Engineer: The target is an Acinetobacter protein containing a pyridine nucleotide-disulphide oxidoreductase dimerisation domain.

Target sequence: MTIVGQSFQQLTQSKAEFVTGFVSYKNQGRAMVLGKNQGAVEVYIETATRKFLGSELFVESAEHMAHLLCWMISEGLSLDEILEKPFYHPTLEEGLRTAFKHARRQLE

Starting nanobody, numbered sequentially along the chain: QVQLQESGGGLVQAGDSLRLSCTTSGSTFNIKMVGWFRQAPGEEREFGASINYRGYTDYADSVKGRFTISRDNAKNTVYLQMNSLKAEDTAVYYCAARRILGVLTVSNANYWGQGTQVTVSS

Modelled complex:
């Protein structure tokens, strides 16, 4: 398990108001080609500000996804700003867009 | 939609234990928190305990140490184990659910059960 930004535990303990975005890597296209189609990613979005707070990655070879997510945290990006970014196809990182879209649906 | 069904209420004596159950059904995948509130006659509905989908719990001071909230995901059921019951615990107990993580309150709960009566005689 890889943690970027604030963990679920930290957010819960601070009484943060947030939603979780989810993606399973079981059917993610590039993951299937590489034989790495196991696990999932969760992203945490604050409801009032729509800021990206953190992520927990339950996948193999999470390091490159985590590196990208660290830069998103460092830049203080909102959910909307993240979803405006290009996601290169085909990559494992493009699966992160699905998690952020899932969070967006819960805020609509 | 989501439906909440409480069970396990009844009449008990002070010092006894009782376990309440709240079973969720319907479109439950978006439920992030479940909790218990209670309302004594003539009083406002007050928070008792909550649990989020990862098992993190919160308790009102008045019940902390005596009540334990837990969940069984296979049964879509949340339990409230009530030990060392007192007459002031007499109330209708309501299950509530929320689609957002944070603090569960009367005003932000999305779904409510019908309530189950708990009466504690001295």
């Amino acid at each position: 398990m890889t943690i970027v930004g604030q963990s679920f535990q930290q957010l819960t303990q601070s009484k943060a108001e947030f939603v979780t975005g989810f993606v399973s890597y079981k059917n993610q296209g590039r993951a299937m080609v590489l034989g790495k189609n196991q696990g999932a990613v969760e992203v945490y979005i604050e409801t009032a500000t729509r800021k990206f707070l953190g992520s927990e990655l339950f996948v193999e070879s999470a390091e490159h996804m985590a590196h990208l997510l660290c830069w998103m945290i460092s830049e203080g990006l909102s959910l909307d700003e993240i979803l405006e970014k290009p996601f290169y196809h085909p990559t494992l990182e493009e699966g992160l867009r699905t998690a952020f879209k899932h969070a967006r649906r819960q805020l609509e | 939609q989501v439906q909440l069904q409480e069970s396990g209420g009844g009449l008990v004596q002070a010092g006894d234990s009782l376990r309440l159950s709240c079973t969720t059904s319907g479109s439950t995948f978006n439920i992030k928190m479940v909790g218990w509130f209670r309302q004594a006659p003539g009083e406002e509905r007050e928070f008792g305990a909550s649990i989020n989908y990862r098992g993190y719990t919160d308790y009102a001071d008045s019940v902390k140490g005596r009540f334990t909230i837990s969940r069984d995901n296979a049964k879509n059921t949340v339990y409230l184990q009530m030990n060392s019951l007192k007459a002031e615990d007499t109330a209708v107990y309501y299950c509530a659910a929320r689609r957002i993580l944070g603090v569960l309150t009367v005003s932000n709960a999305n779904y409510w059960g019908q309530g189950t009566q708990v009466t504690v005689s001295s």

Analyst: All structures and effects here come from a prediction model, so real binding may differ.

Engineer: Good or bad for predicted binding: V to P at position 103, in the nanobody's CDR3?

Analyst: Neither, so the starting design remains the current lead. Both residues rest against target K15. Proline has no backbone NH, and valine's backbone hydrogen bond to target E17 disappears, apparently at little net cost.

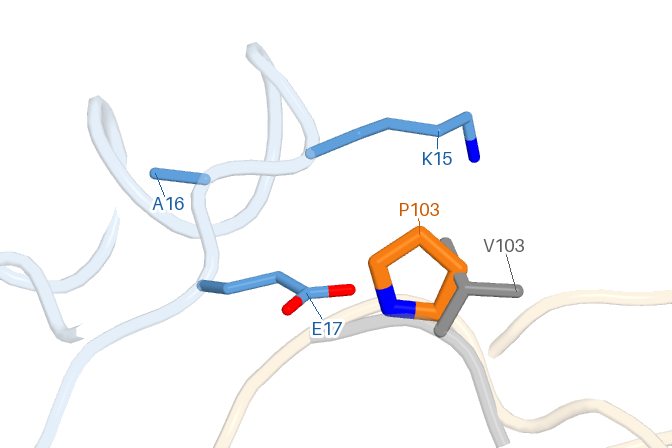
V to P at position 103 near target K15, A16 and E17, with the old side chain gray, the new one orange and target residues blue. In every panel, a dashed line is a polar contact in that particular model; the text counts only contacts that most of the models share.

Engineer: Would I regret ordering D to E at position 58 in CDR2, with L to F at position 101 in CDR3?

Analyst: No, predicted binding improves, and this becomes the current lead. E58 keeps the salt bridge to target K15. F101 retains leucine's packing on target F8 and F18 and its backbone hydrogen bond with F18, while the larger ring also reaches T20. Elsewhere, binder K32 gains a hydrogen bond to target Q106, binder Y53 lets go of target F8 and E42, and binder R54 loses its hydrogen bond to target Y44. This trial alone can't apportion the credit.

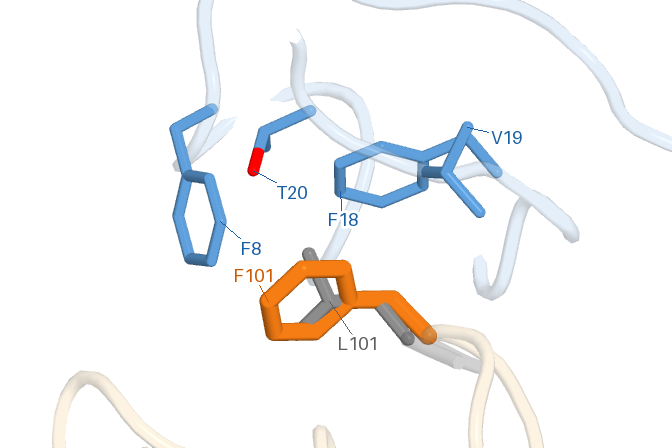
L to F at position 101 beside target F8, F18, V19 and T20.

Engineer: With K to E at position 32 in CDR1 and I to L at position 100 in CDR3, would binding suffer?

Analyst: Yes, severely, by prediction. The model no longer places the nanobody reliably. In the current lead, K32 bonds to target Q106 and I100 lies against target F18 and T47. Either the charge reversal or the altered branching could be responsible.

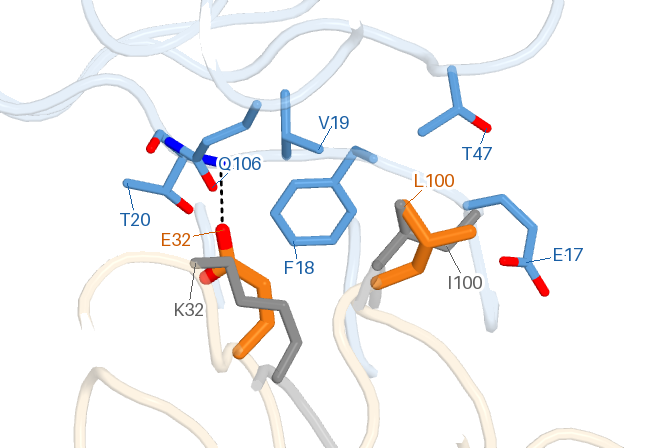
K to E at position 32 and I to L at position 100, with target F18, T47 and Q106.

Engineer: Is R to Y at position 54, with R to M at position 99, a downgrade?

Analyst: Yes, a large predicted downgrade, with no dependable pose. R54 in CDR2 packs against target F8 and forms a salt bridge with E42, whereas R99 in CDR3 only grazes target V19. Tyrosine can't supply that charge pairing, which makes position 54 the likelier cause.

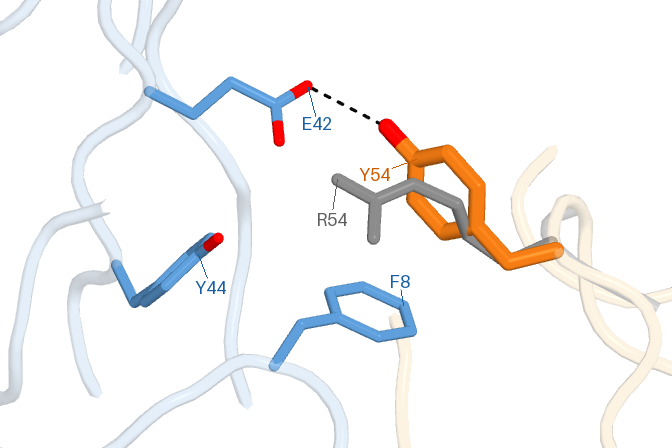
R to Y at position 54 near target F8, E42 and Y44.

Engineer: Is R to H at position 54, with F to L at position 101, an improvement?

Analyst: No, it's predicted to be a long step backward. H54 still touches target F8, but the mostly neutral histidine offers E42 a hydrogen bond in place of a salt bridge. L101 gives up target T20. Binder Y53 picks up F8 and T20, evidently without compensating.

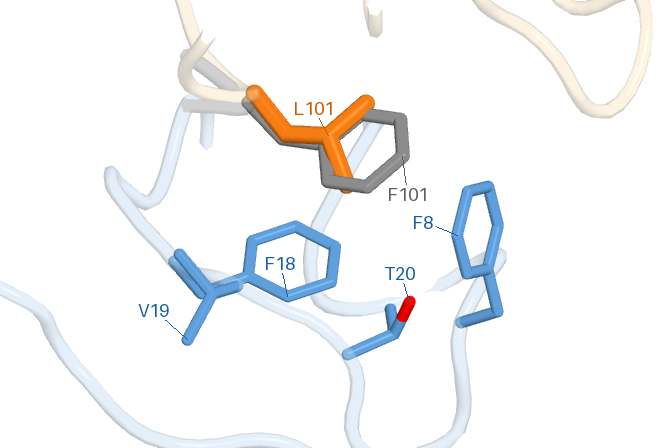
F to L at position 101 beside target F8, F18, V19 and T20.

Engineer: Would Y to W at position 56 in CDR2, plus F to W at position 101, tighten or loosen the grip?

Analyst: Loosen it, the model predicts. Y56 covers F8, Q9 and T12 on a target helix, while W56 trades F8 for Q13. W101 keeps its F8 and F18 contacts, adds V19 and hydrogen-bonds to T20. Losing F8 at position 56 may be the cost, though either bulky ring could fit poorly.

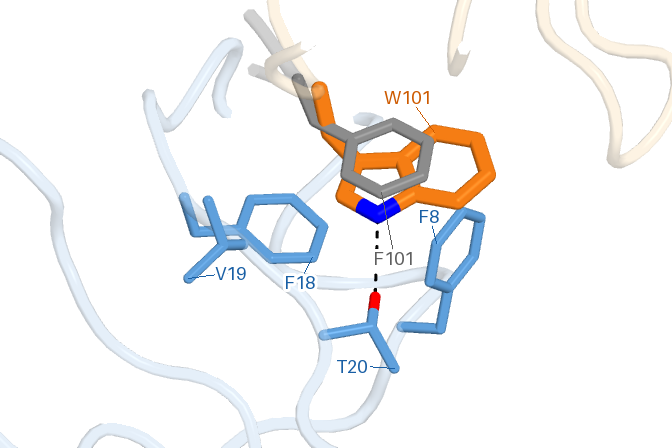
F to W at position 101 beside target F8, F18, V19 and T20.

Engineer: Good or bad: R to Q at position 54 with Y to V at position 56?

Analyst: Very bad, in the prediction, and no convincing complex forms. Glutamine lacks the charge for target E42, and valine is probably too short to cover target F8, Q9 and T12.

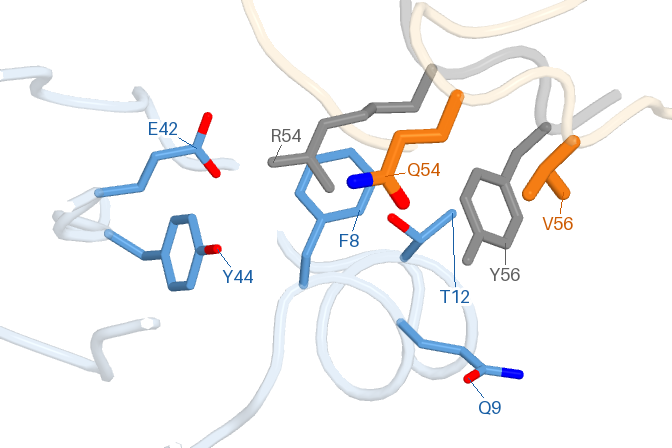
R to Q at position 54 and Y to V at position 56, near target F8, Q9, T12 and E42.

Engineer: Would I regret ordering R to I at position 54 alone?

Analyst: Probably, since predicted binding gets much worse and the pose becomes uncertain. This isolates R54. Isoleucine is hydrophobic enough for target F8 but can't pair with E42, which suggests that arginine's charge and reach matter.

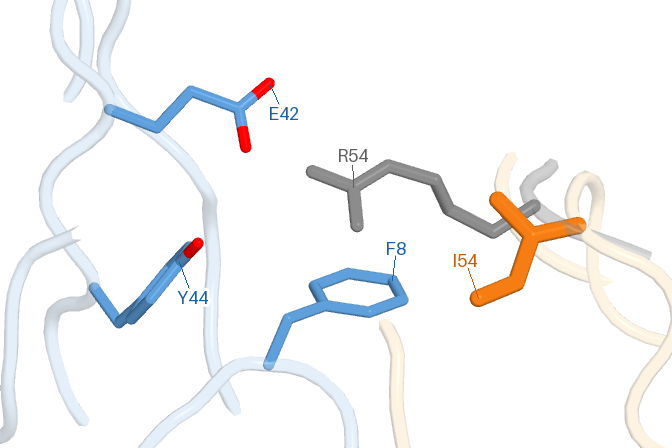
R to I at position 54 near target F8, E42 and Y44.

Engineer: Would binding suffer with Y to I at position 56 and V to L at position 103?

Analyst: Yes, it's expected to suffer badly, and the model can't settle on a pose. Position 103, against target K15, has already tolerated proline. I therefore suspect the loss of Y56's broad ring on the target helix, though leucine isn't cleared.

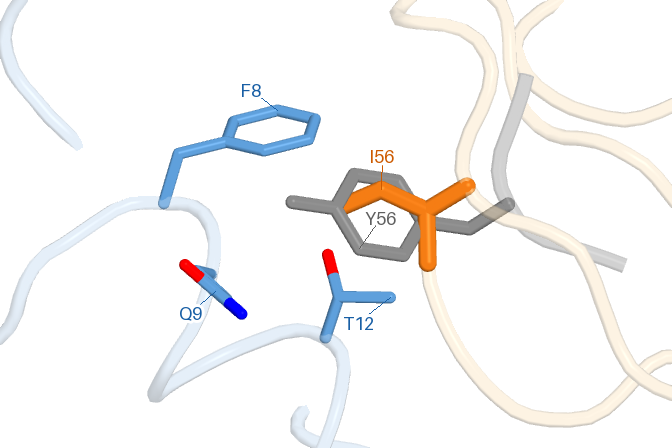
Y to I at position 56 near target F8, Q9 and T12.

Engineer: Should Y to R at position 56, with G to Y at position 102, count as a downgrade?

Analyst: Yes, a steep one as modelled, with no trustworthy placement. Arginine removes the ring that covers target F8, Q9 and T12. G102 in CDR3 only brushes target A16 and E17, but tyrosine there might crowd them or strain the loop.

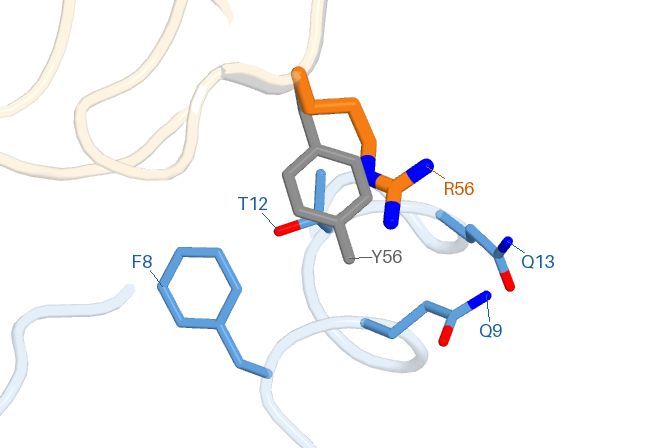
Y to R at position 56, laid onto the earlier design's pose, near target F8, Q9, T12 and Q13.

Engineer: Is going back from E to D at position 58 an improvement?

Analyst: No, it's predicted to be on par, and the current lead keeps E58. Either acid forms the salt bridge with target K15. That points to F101 as the source of the earlier gain.

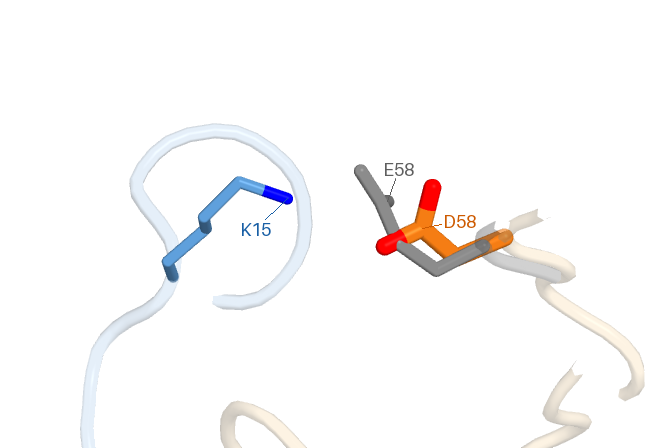
E to D at position 58 beside target K15.

Engineer: Would F to I at position 101 tighten or loosen the grip?

Analyst: Loosen it, by prediction. I101 keeps the target F8 and F18 contacts but misses T20. Binder K32 also loses target Q106, while binder Y53 regains target F8 and E42. A ring seems to fill this spot better than a branched chain.

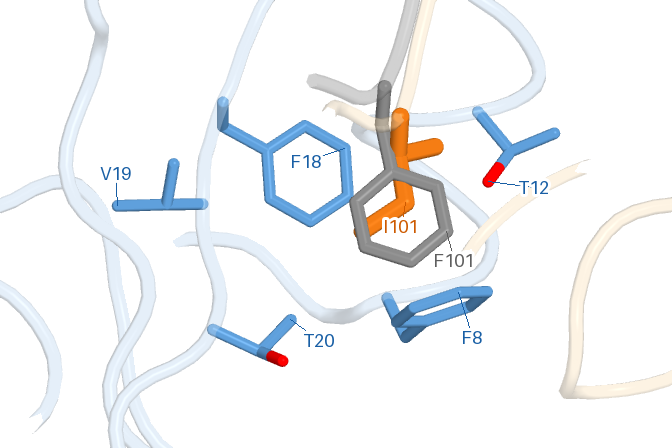
F to I at position 101 among target F8, T12, F18, V19 and T20.

Engineer: Good or bad: F to Y at position 101 with V to P at position 103?

Analyst: Good for predicted binding, and both mutations enter the current lead. Y101 keeps phenylalanine's contacts with target F8, F18 and T20. P103 stays against target K15 but drops the backbone bond to E17. Proline alone made little difference earlier, hinting at tyrosine or the combination, but the contacts don't explain the gain.

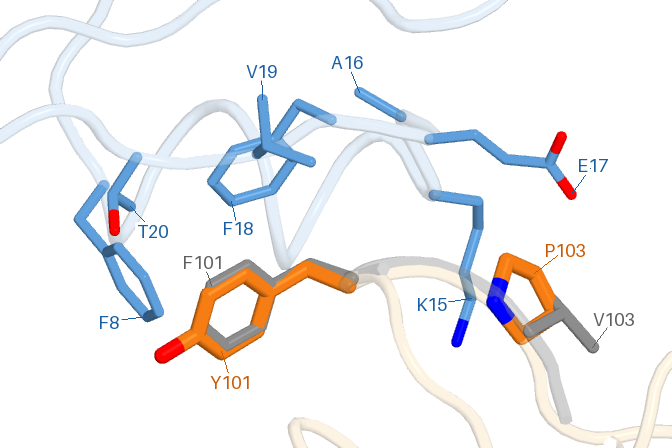
F to Y at position 101 and V to P at position 103, near target F8, K15, E17, F18 and T20.

Engineer: Would I regret ordering R to K at position 98 in CDR3, with Y to H at position 101?

Analyst: Probably, as computed binding falls sharply. K98 preserves the salt bridge to target E17. H101 keeps target F8 and F18 but hydrogen-bonds to T20 instead of packing against it. Binder I100 loses target V19, although binder R54 gains a salt bridge to target E56. The smaller, more polar ring may suit this patch poorly, but lysine could share the blame.

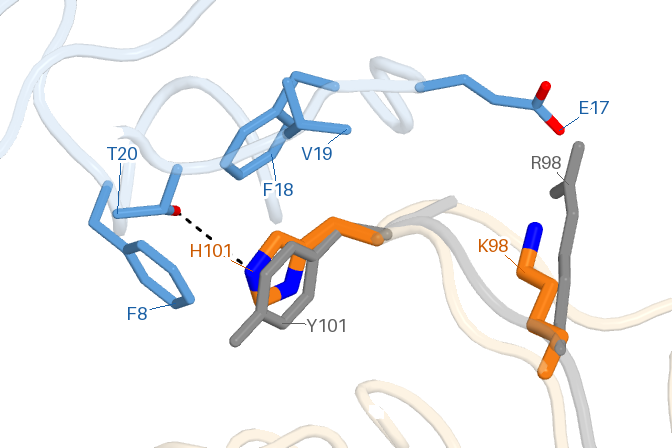
R to K at position 98 and Y to H at position 101, near target F8, E17, F18 and T20.

Engineer: Would binding suffer with Y to T at position 53, in CDR2?

Analyst: No, it's actually predicted to improve, so T53 joins the current lead. Neither residue makes a consistent contact with the target here, which leaves the gain unexplained.

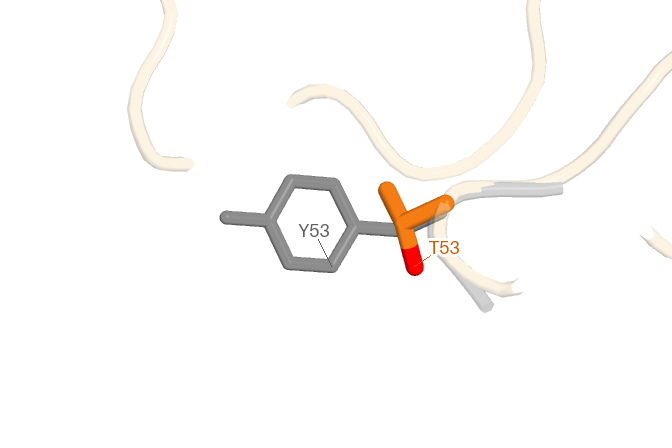
Y to T at position 53, with no target residue close enough to be drawn.

Engineer: Is I to L at position 100, with Y to Q at position 101, a downgrade?

Analyst: Yes, a major predicted downgrade, leaving no reliable pose. I100 now sits against target V19 and T47, and Y101 against F8, F18 and T20. Flexible, polar glutamine seems a poor partner for those phenylalanines, though L100 also featured in an earlier large drop.

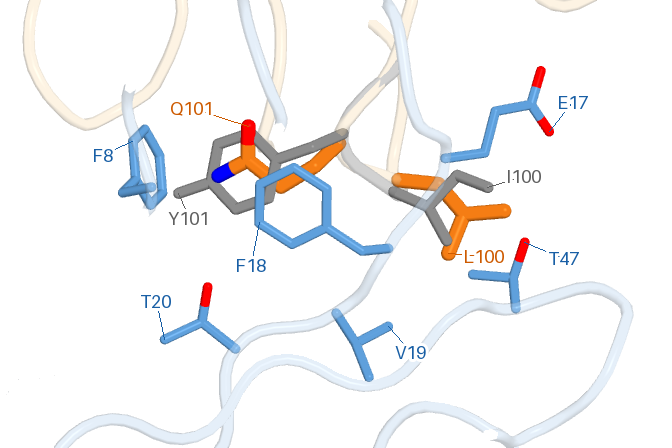
I to L at position 100 and Y to Q at position 101, near target F8, F18, V19, T20 and T47.

Engineer: Is N to L at position 30 in CDR1, with E to Q at position 58, an improvement?

Analyst: No, the prediction is about level, so neither mutation is kept. N30's faint contact with target Q106 disappears, and neutral Q58 only skims target K15. That salt bridge looks dispensable, unless L30 offsets its loss.

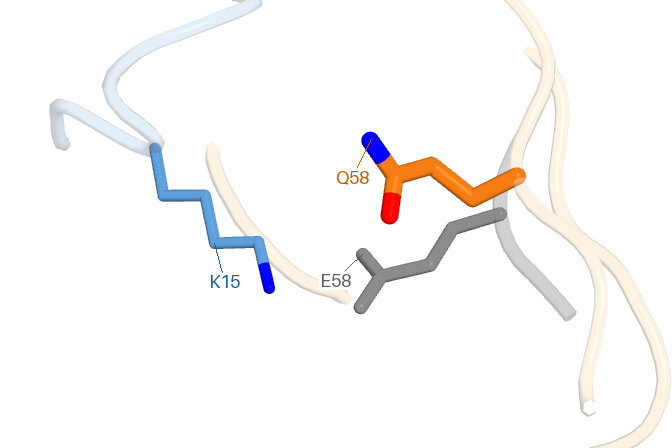
E to Q at position 58 beside target K15.

Engineer: Would R to V at position 54, with Y to L at position 56, tighten or loosen the grip?

Analyst: Loosen it greatly, as modelled. V54 keeps target F8 but loses the E42 salt bridge, and L56 retains only target T12. Small hydrophobic side chains apparently can't replace this pairing of a charge and a ring.

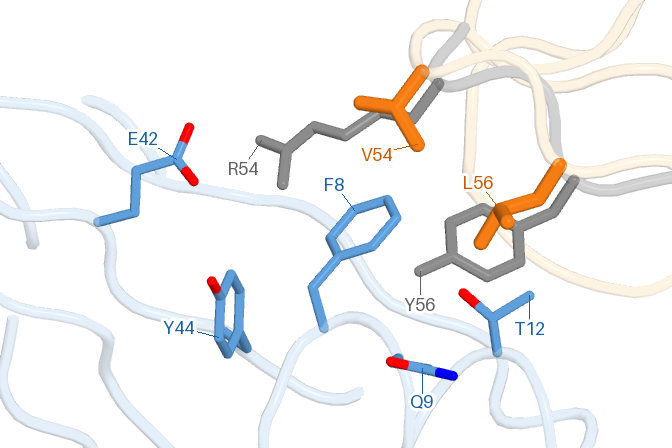
R to V at position 54 and Y to L at position 56, near target F8, Q9, T12 and E42.

Engineer: Good or bad: K to I at position 32?

Analyst: Bad for predicted binding, so K32 stays. Isoleucine's side chain can't donate a hydrogen bond to target Q106 and finds no lasting contact instead, which probably accounts for the drop.

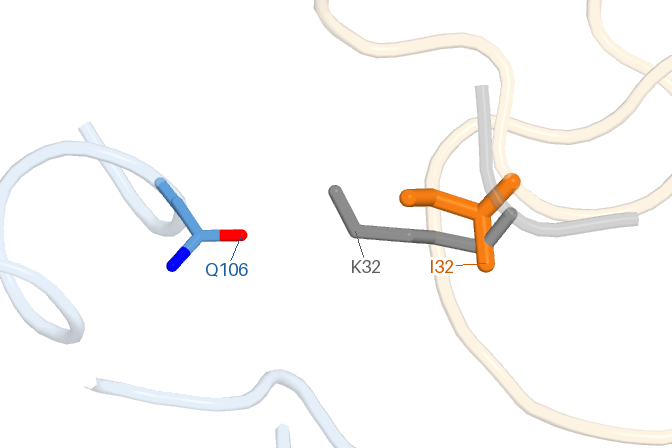
K to I at position 32 near target Q106.

Engineer: Which design comes out best overall?

Analyst: The current lead, which differs from the start by T53, E58, Y101 and P103. It's predicted to bind far better, with a confidently modelled interface.

Final sequence: QVQLQESGGGLVQAGDSLRLSCTTSGSTFNIKMVGWFRQAPGEEREFGASINTRGYTEYADSVKGRFTISRDNAKNTVYLQMNSLKAEDTAVYYCAARRIYGPLTVSNANYWGQGTQVTVSS

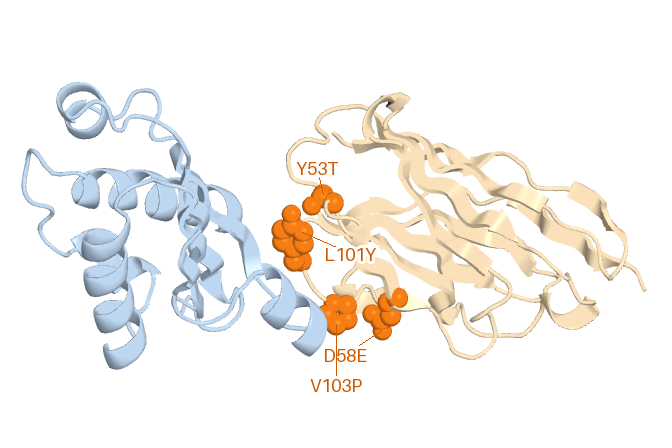
The whole final complex, with the target pale blue, the binder pale orange and side chains that differ from the start as orange spheres.

Engineer: What does this target want from a binder?

Analyst: The predictions favor surrounding target F8 with binder R54, Y56 and Y101. Position 54 calls for arginine, which also pairs with target E42. Position 101 does best with tyrosine or phenylalanine spanning target F8, F18 and T20, its backbone bonded to F18. Tyrosine at 56 covers the target helix, though its replacements all came with other mutations.

Around that core, the predictions favor K32 for target Q106 and, less certainly, I100 for target V19 and T47 and R98 for target E17. Threonine beats tyrosine at 53, while 58 and 103 have some latitude. They argue against removing the charge at 54, replacing the rings at 56 or 101 with aliphatic or small polar side chains, or enlarging both to tryptophan.